Student: The target is a transposase from Streptomycetaceae.

Target sequence: MRCVIARFPFDLTKSGVLESMKGVKPEPVTGEFVIIGRRHYPVKQVGQVITRQDRRDFSAGEVLRAMSRLGFTCRALPEVAPARVESPLQRASAMLGTPLSV

Starting antibody Fv, numbered sequentially along each chain: VH: QVQLQQSGPRLVRPSQTLSLTCAISGDSITSMFVAWSWIRQSPSRGLEWLGRTYAFGEGLNDYAVSVKSRITVNPDTSRNQFTLQLNSVTPEDTALYYCARFIRPFRSRYFDYWGQGTLVTVSS VL: QSALTQPASVSGSPGQSITISCTGTSSEVEDLDYVSWYQQHPDKAPKVLLYDVSKRASGVSSRFSGSKSGNTASLTISGLQAEDQADYHCSSRGSNYTTVFGGGTKLTVL

Predicted structure:
């Protein structure tokens, strides 16, 4: 699939993205993410890895459109109300892919 | 090795268009992960980045806000060169003009090859 | 009025170390994460010294080093030599895919 990200043309494939993301540790998710190999990667991280361009040189939308057209699942964390009385371990979070502990 | 050779007139009258050309040897204007830029220098403003073109970007260019309404940078892939056009010039556009190659891969954001410079005077 | 603020001039004696600052004080500056530094001798085009804050360009002496703290990047020249007398410019990322430069610093070696 041909697309333009960060002002440059790319020929992306689903298998090429999977190969590029091998061994890449997910950064903390704070918004939009792509599901790759059961892991949740921030969209901007995926874009930087697959294009080798700085994440500030492209938009999340450029990457989201490309990943969706290749058949990857793209989601966003739900908006979270102000943290409840923390305590214990932020239970919470654990809800959608923020682990409480390894 | 990459060389950038500038050409163009050195005197331009106010309200006219300043036009400069930068010819590239030792590299292709269509090289991935680089952009082709114009920068000017004056005693009062120092170095001032004006804009850049991405030959594959299909006319997608980046321009400095201060000149955005008056500037065009055009690639010419058949001649392996790029041009600056700056419309409606005033004496404040008097400067030494450089073309330069901009390196773009992540964490590499710098100008590695520069042209020789062209002093352009805008006066009546 | 440059988007990045540099001292207009600095001076030092041969063998000393000097530091040139580059501060992002304008809203036109996106960040200093990829600051680059250029040396310019009279009547010559600028030449890149450092990029990515602290990485030396090919052939650049280890006497040139770079760092960043907060909103200020620094170029340090150790063991000053007469040929270091030149203008020094910083450059950084600007907003909306732009590039910005500092006002330049004239280094005099006394």
């Amino acid at each position: 699939m041909r697309c333009v990200i960060a002002r440059f043309p790319f020929d992306l494939t689903k298998s090429g993205v999977l190969e590029s993301m091998k061994g890449v540790k997910p950064e903390p998710v704070t918004g939009e993410f792509v599901i790759i190999g059961r892991r949740h990667y921030p969209v901007k991280q995926v874009g930087q890895v697959i294009t080798r361009q700085d994440r500030r040189d492209f938009s999340a939308g450029e990457v989201l459109r490309a990943m969706s057209r290749l058949g990857f699942t793209c989601r966003a964390l739900p908006e979270v109300a102000p943290a409840r009385v923390e305590s214990p371990l932020q239970r919470a979070s654990a809800m959608l892919g923020t682990p409480l502990s390894v | 090795q990459v060389q950038l050779q500038q050409s163009g007139p050195r005197l331009v009258r106010p309200s006219q268009t300043l036009s400069l050309t930068c010819a590239i040897s030792g590299d292709s204007i269509t090289s991935m992960f680089v952009a082709w830029s114009w920068i000017r220098q004056s005693p009062s403003r120092g170095l001032e980045w004006l804009g850049r073109t991405y030959a594959f970007g299909e006319g997608l260019n980046d321009y400095a806000v201060s000149v955005k309404s008056r500037i065009t940078v055009n690639p010419d892939t058949s001649r392996n060169q790029f041009t600056l056009q700056l419309n409606s010039v005033t004496p404040e556009d008097t400067a030494l003009y450089y073309c330069a190659r901009f390196i773009r891969p992540f964490r590499s954001r710098y100008f590695d090859y520069w042209g020789q410079g062209t002093l352009v005077t805008v006066s009546s | 009025q440059s988007a990045l603020t540099q001292p207009a001039s600095v001076s030092g004696s041969p063998g000393q170390s000097i530091t040139i600052s580059c501060t992002g004080t304008s809203s036109e500056v996106e960040d200093l994460d990829y600051v680059s530094w250029y040396q310019q001798h009279p009547d010559k085009a600028p030449k890149v010294l450092l990029y990515d804050v602290s990485k030396r360009a090919s052939g650049v002496s280890s006497r040139f080093s770079g760092s960043k703290s907060g909103n200020t990047a620094s170029l340090t020249i150790s063991g000053l030599q007469a040929e270091d007398q030149a203008d020094y410019h910083c450059s950084s990322r600007g907003s909306n895919y732009t590039t910005v430069f500092g006002g330049g610093t004239k280094l005099t070696v006394l």

Every structure and every effect on binding here comes from a predictive model, not from measurement.

What happens with VH M32G/F33N/R104F?

Tutor: This design is far less likely to bind than the start, by the model. Originally, VH M32 rests against target F8 and P9, and VH F33 against target F10 and Q53. VH R104 hydrogen-bonds to target A6 and Q53 and forms a salt bridge with target D57. The altered antibody cannot be placed reliably, so no single substitution can be blamed. The starting design stays.

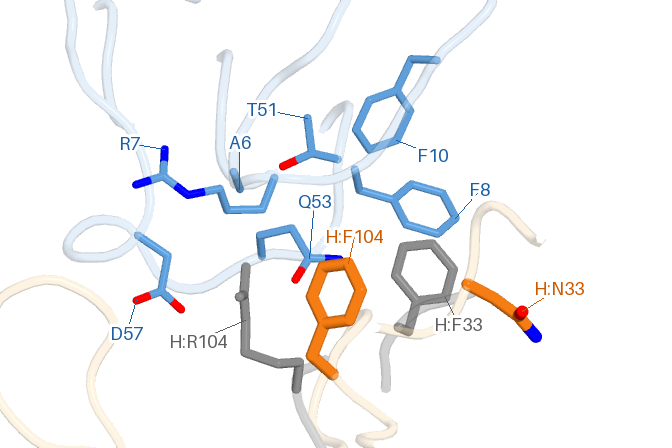
VH R104F and F33N near target F8, F10, Q53 and D57, with old side chains gray, new ones orange and target residues blue. Only one of the repeated predictions is pictured each time, with dashes for its possible hydrogen bonds; the text goes by what most predictions agree on, which may be fewer bonds.

Student: What about VH F56Q, in CDR-H2?

Tutor: It is predicted to improve binding and becomes the best design so far. Glutamine lies against target P9 as phenylalanine does, so that contact needs no aromatic ring. VH E58 gains contact with target V4, while VH F106 loses a backbone hydrogen bond with target R52. The benefit may come from how the loop settles.

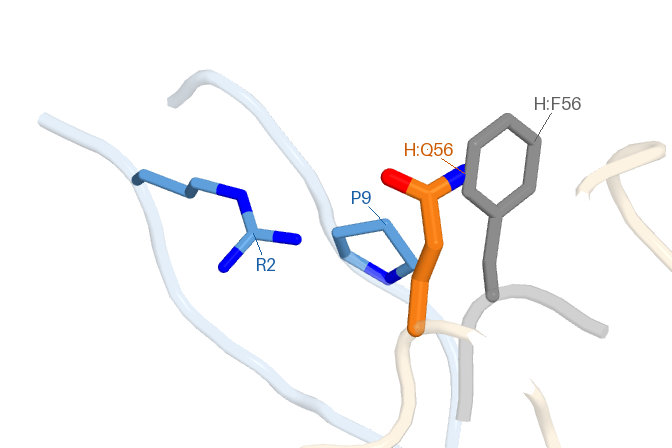
VH F56Q with target R2 and P9.

Student: And adding VH V34Q/F106Y with VL Y97S?

Tutor: That is expected to be a stronger binder, and all three substitutions are carried forward. In CDR-L3, VL S97 replaces tyrosine's packing against target D57 with hydrogen bonds to that residue and the backbone of target R56. A small hydroxyl may suit this polar patch, though its effect is not isolated. VH Y106 keeps contact with target R52 but not Q53, and VH position 34 still only grazes target F8. Elsewhere, the VH L60 backbone gains a hydrogen bond to target R7, and VL D33 loses its salt bridge with target R56.

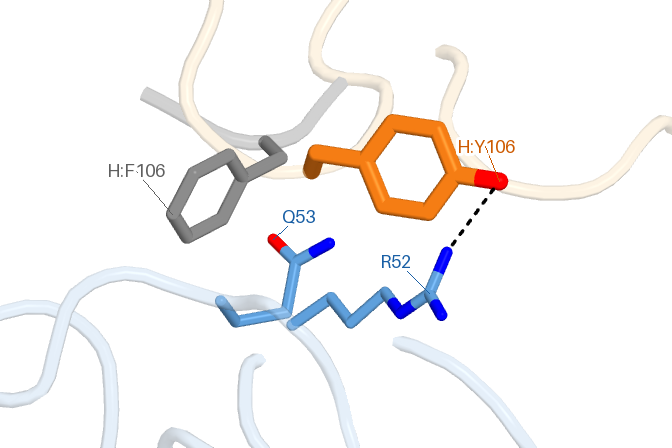
VH F106Y beside target R52 and Q53.

Student: What does reversing one of those, with VH Y106F, do?

Tutor: Predicted binding is about the same, so tyrosine stays. Both rings lie against target R52, and the phenylalanine version adds a backbone hydrogen bond with it. The tyrosine hydroxyl seems to matter little.

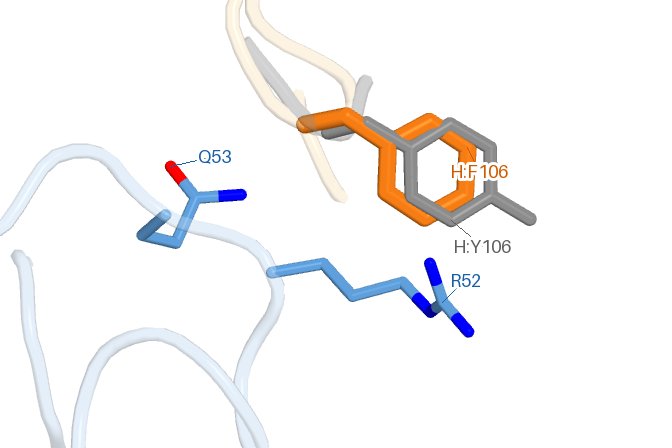
VH Y106F beside target R52 and Q53.

Student: How does VH L60W fare?

Tutor: It is predicted to bind more weakly and is dropped. Tryptophan still contacts target R7, but the backbone hydrogen bond to that residue disappears, as does the bond between VL S97 and target D57. The bulky ring may shift CDR-H2 unfavorably, even though VH Q56 now reaches target F8.

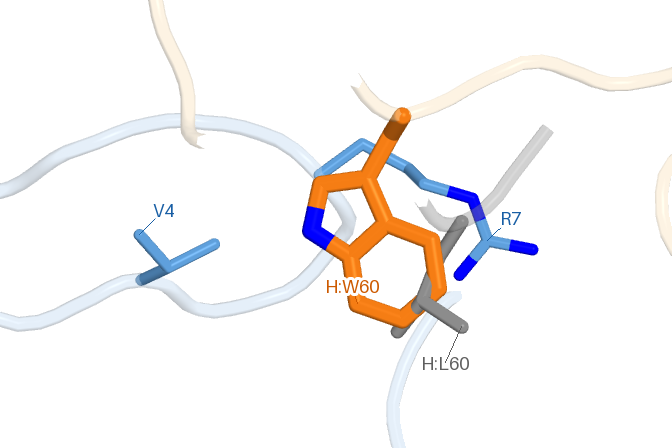
VH L60W with target V4 and R7.

Student: What about VH Y54W/G57W, in the same loop?

Tutor: By the model, this design is much less likely to bind, so neither substitution is kept. Beforehand, VH Y54 sits against target R7 and F8, and VH G57 skims target V4 and R7. No dependable arrangement emerges afterward. Two tryptophans may crowd the loop, but there are no modelled contacts to confirm that.

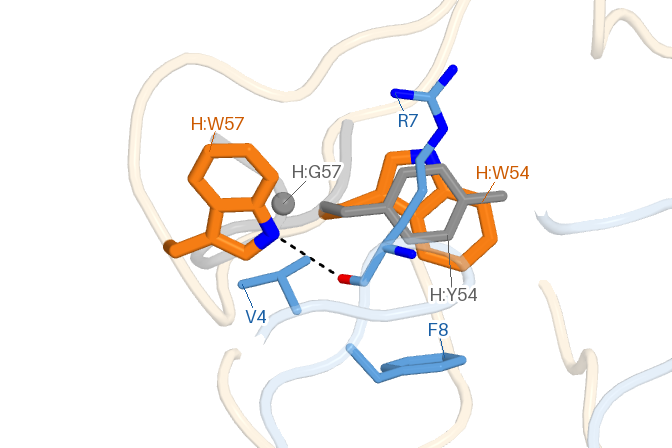
VH Y54W/G57W near target V4, R7 and F8.

Student: And VL S97K?

Tutor: It is predicted to impair binding, so serine remains. Lysine keeps the hydrogen bond to the backbone of target R56 but loses the one to target D57, and forms no salt bridge despite their opposite charges. VL D33 regains its pairing with target R56, which does not compensate. A short side chain seems to fit this spot better.

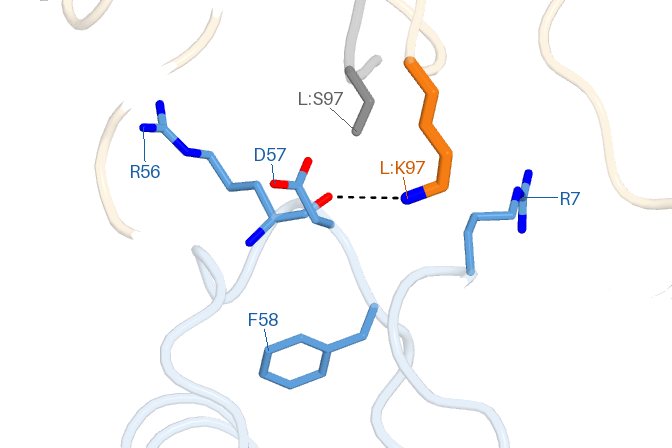
VL S97K with target R7, R56, D57 and F58.

Student: What comes of VH L60Y/Y106T?

Tutor: It is expected to bind about as well as the best design so far, which stays in place. VH Y60 contacts target V4 as well as R7, without the backbone hydrogen bond. The small VH T106 hardly reaches target R52, while VH R107 gains contact with target D54. Gains and losses may cancel.

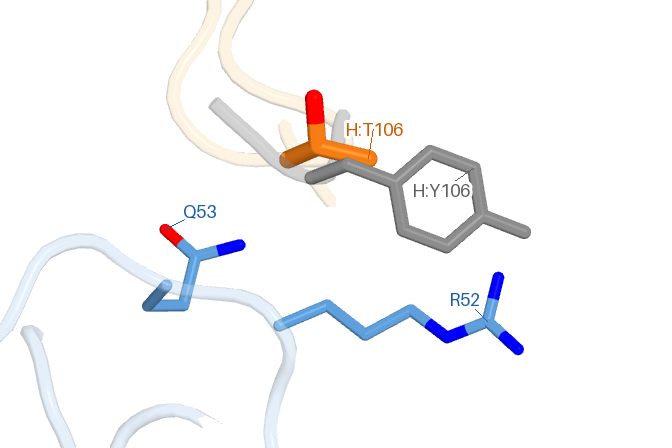
VH Y106T beside target R52 and Q53.

Student: How about VH G57L/L60F with VL R93H?

Tutor: That is expected to be a much weaker binder and is set aside. VH L57 gains packing against target V4 and P9, and VH F60 touches target V4 and R7 but lacks the backbone bond. VL R93 lies along target R56 and pairs with target D57, whereas the shorter, mostly neutral histidine loses that salt bridge. The hydrogen bonds from VH R104 to target Q53 and VL S97 to target D57 also go. Extra hydrophobic contact apparently cannot replace these polar ones, though the substitutions are not separated.

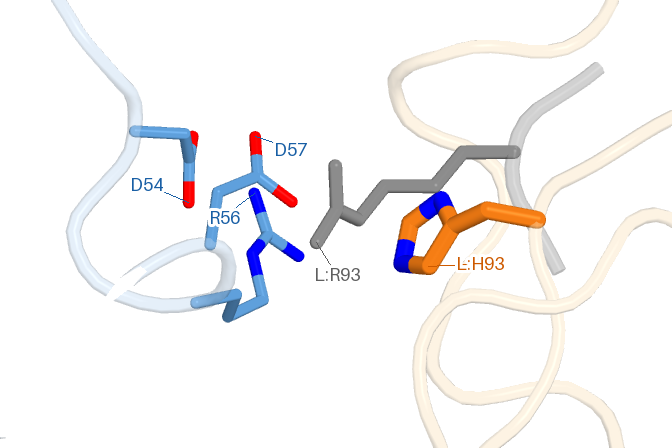
VL R93H near target D54, R56 and D57.

Student: What does VH P105E/S108R do in CDR-H3?

Tutor: It is predicted to bind far more tightly and becomes the best design so far. VH P105 has no stable contact, but glutamate lies against target R52 and forms a salt bridge with it. VH F33 also reaches target R52, and VL D33 pairs with target R56 again, although VL S97 loses its bond to target D57. VH position 108 makes no lasting contact before or after. The new charge pair is the likeliest explanation, but removing proline or adding arginine could also reshape the loop.

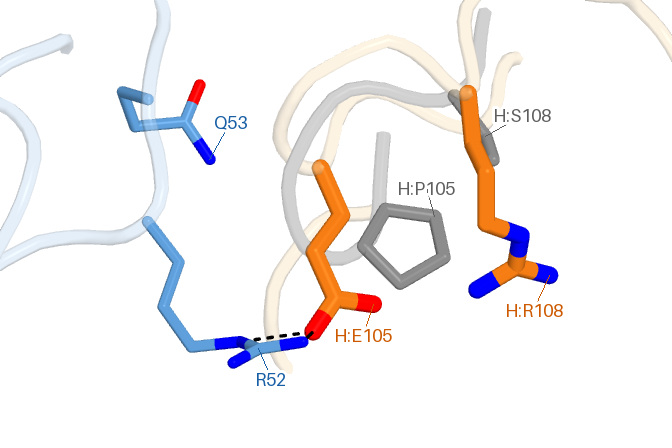
VH P105E/S108R with target R52 and Q53.

Student: And VH R104S/R109K with VL R93W?

Tutor: This is predicted to impair binding severely, so the arginines stay. All three form salt bridges with target D57, and of their replacements only VH K109 does. VH S104 still hydrogen-bonds to target Q53 and touches target F8, but loses the backbone of target A6. VL W93 has no stable contact. Stripping positive charge from around target D57 plausibly explains much of the loss.

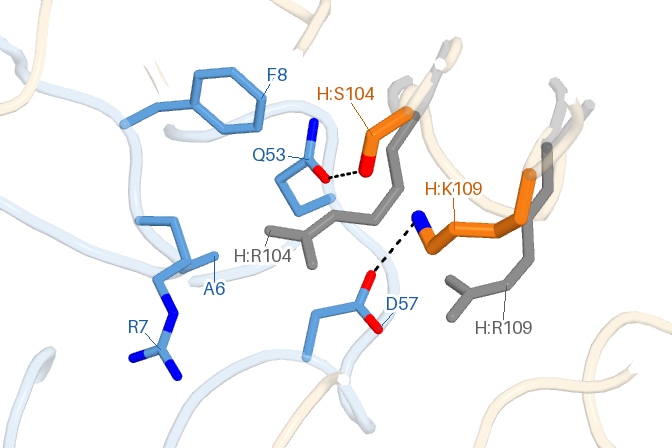
VH R104S/R109K near target A6, F8, Q53 and D57.

Student: What about VH Y54F/L60H with VL Y34D?

Tutor: Predicted binding is essentially unchanged, and the design is not adopted. VH F54 preserves the packing against target R7 and F8, suggesting that the ring matters more than the hydroxyl. VH H60 contacts target R7 without the backbone bond. VL D34 gives up tyrosine's hydrogen bonds to target D54 and R56, but a new salt bridge from VH R107 to target D54 may offset that.

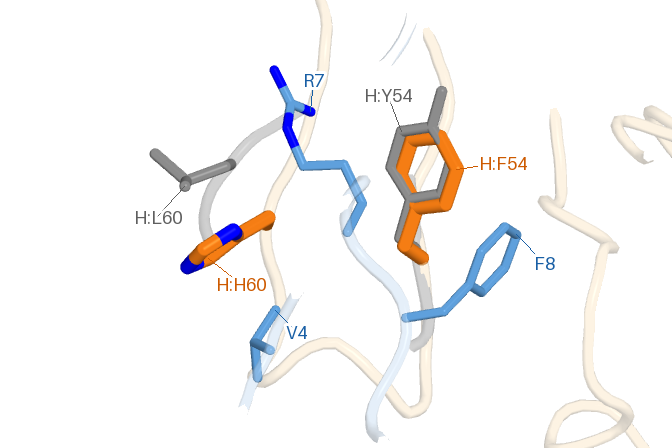
VH Y54F/L60H with target V4, R7 and F8.

Student: How does VH F33V, in CDR-H1, turn out?

Tutor: It is predicted to bind far more weakly and is discarded. Phenylalanine nestles against target F8, F10 and R52, while valine only brushes the surface. Neighboring VH M32 also loses target F8 and P9. Hydrophobicity alone seems insufficient, and the ring's reach may help seat the loop.

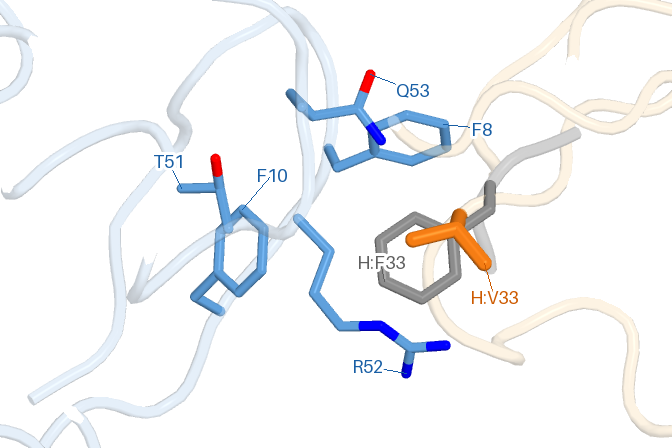
VH F33V among target F8, F10, T51, R52 and Q53.

Student: What happens with VH F33N/Q34Y/R104S?

Tutor: The model makes this design much less likely to bind, and it is not kept. VH N33 trades the aromatic packing for a hydrogen bond to target Q53, and VH Y34, like glutamine, only grazes target F8. VH S104 again lacks arginine's links to target A6 and D57. VH E105 and Y106 also stop packing against target R52, so the damage appears spread over the site.

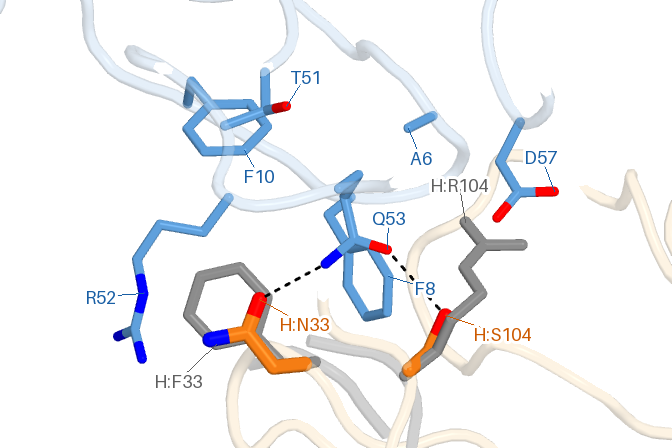
VH R104S and F33N near target A6, F8, F10, Q53 and D57.

Student: And VH F33N by itself?

Tutor: It is expected to be a weaker binder, so phenylalanine stays. Packing against target F8, F10 and R52 again gives way to a hydrogen bond with target Q53. That bond, with VH M32 keeping its contacts, may explain why asparagine costs less than valine. The larger loss in the previous design points to an added cost from VH Q34Y/R104S.

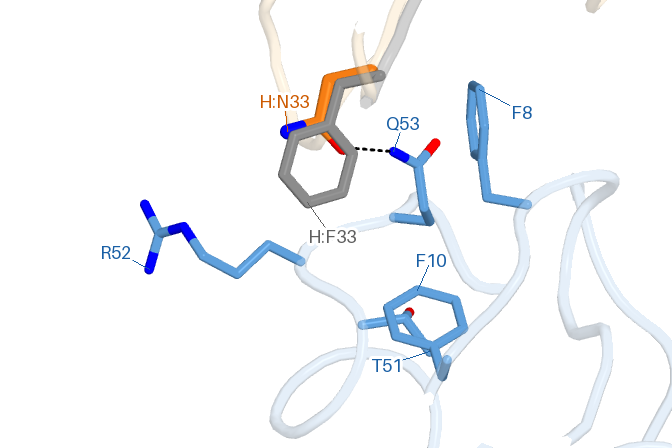
VH F33N among target F8, F10, R52 and Q53.

Student: What about VH L60D/E105Y?

Tutor: The pair is predicted to impair binding and is dropped. VH D60 scarcely meets target R7, losing leucine's packing and backbone bond. VH Y105 contacts and hydrogen-bonds to target R52 but cannot form glutamate's salt bridge. Either change could be responsible.

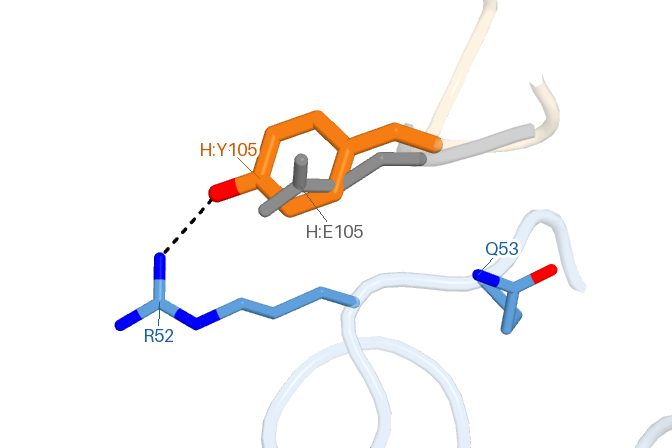
VH E105Y beside target R52 and Q53.

Student: How does VH N61D/E105K/Y106S compare?

Tutor: It is less likely to bind than the best design so far, by the model, and is left behind. VH K105 puts a positive charge beside target R52, probably turning attraction into repulsion. VH S106 keeps the backbone hydrogen bond that tyrosine now makes with target R52, but loses the ring's packing. VH D61 loses a marginal contact with target R7. The charge reversal is a reasonable suspect, though it is not isolated.

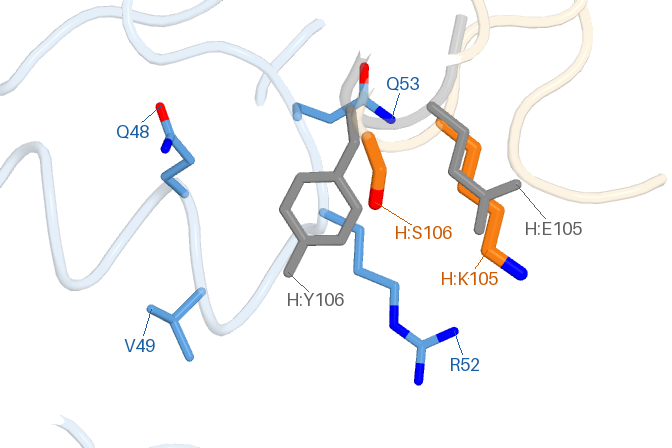
VH Y106S and E105K with target Q48, V49, R52 and Q53.

Student: And VH L60E?

Tutor: It is predicted to bind more weakly, so leucine stays. Glutamate forms no salt bridge with target R7 and gives up both the packing and the backbone bond. VH F33 also loses target F8. Target R7 already pairs with VH D62, so a nonpolar neighbor may serve it better than another acid.

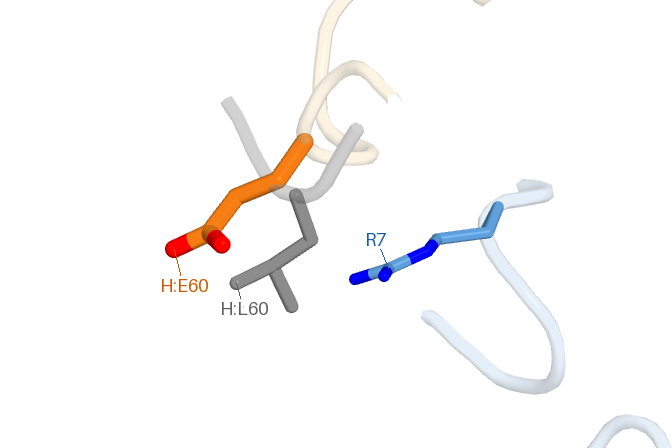
VH L60E beside target R7.

Student: Which design is best overall?

Tutor: The one carrying VH V34Q/F56Q/P105E/F106Y/S108R and VL Y97S. It is predicted to bind far more tightly than the start, with a confidently modelled interface.

Its sequence is: VH: QVQLQQSGPRLVRPSQTLSLTCAISGDSITSMFQAWSWIRQSPSRGLEWLGRTYAQGEGLNDYAVSVKSRITVNPDTSRNQFTLQLNSVTPEDTALYYCARFIREYRRRYFDYWGQGTLVTVSS VL: QSALTQPASVSGSPGQSITISCTGTSSEVEDLDYVSWYQQHPDKAPKVLLYDVSKRASGVSSRFSGSKSGNTASLTISGLQAEDQADYHCSSRGSNSTTVFGGGTKLTVL

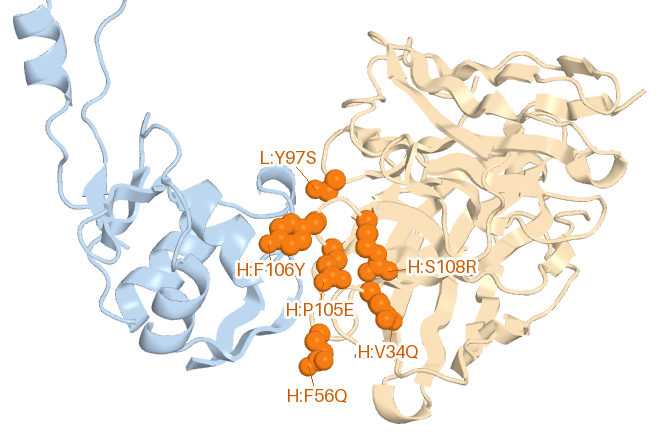
The whole final complex, with the target pale blue, the binder pale orange and side chains that differ from the start as orange spheres.

Student: So what does this target want from a binder?

Tutor: The predictions favor packing along the target stretch from R7 to F10, supplied by VH M32, phenylalanine at VH 33, an aromatic ring such as tyrosine or phenylalanine at VH 54, and leucine at VH 60. They prefer glutamine to phenylalanine at VH 56.

They also favor well-placed opposite charges. VH R104, VH R109 and VL R93 surround target D57, VH E105 pairs with target R52, VH D62 with target R7, and VL D31 and D33 with target R56. Much of that evidence comes from combined substitutions or unaltered contacts. A small polar residue suits VL 97, and VH 106 accepts tyrosine or phenylalanine.

The predictions argue against shrinking VH F33 or putting tryptophan or an acid at VH 60. With less certainty about the individual substitutions, they also disfavor adding bulk at VH 57, removing the acid at VH 105, and replacing VH R104 or VL R93.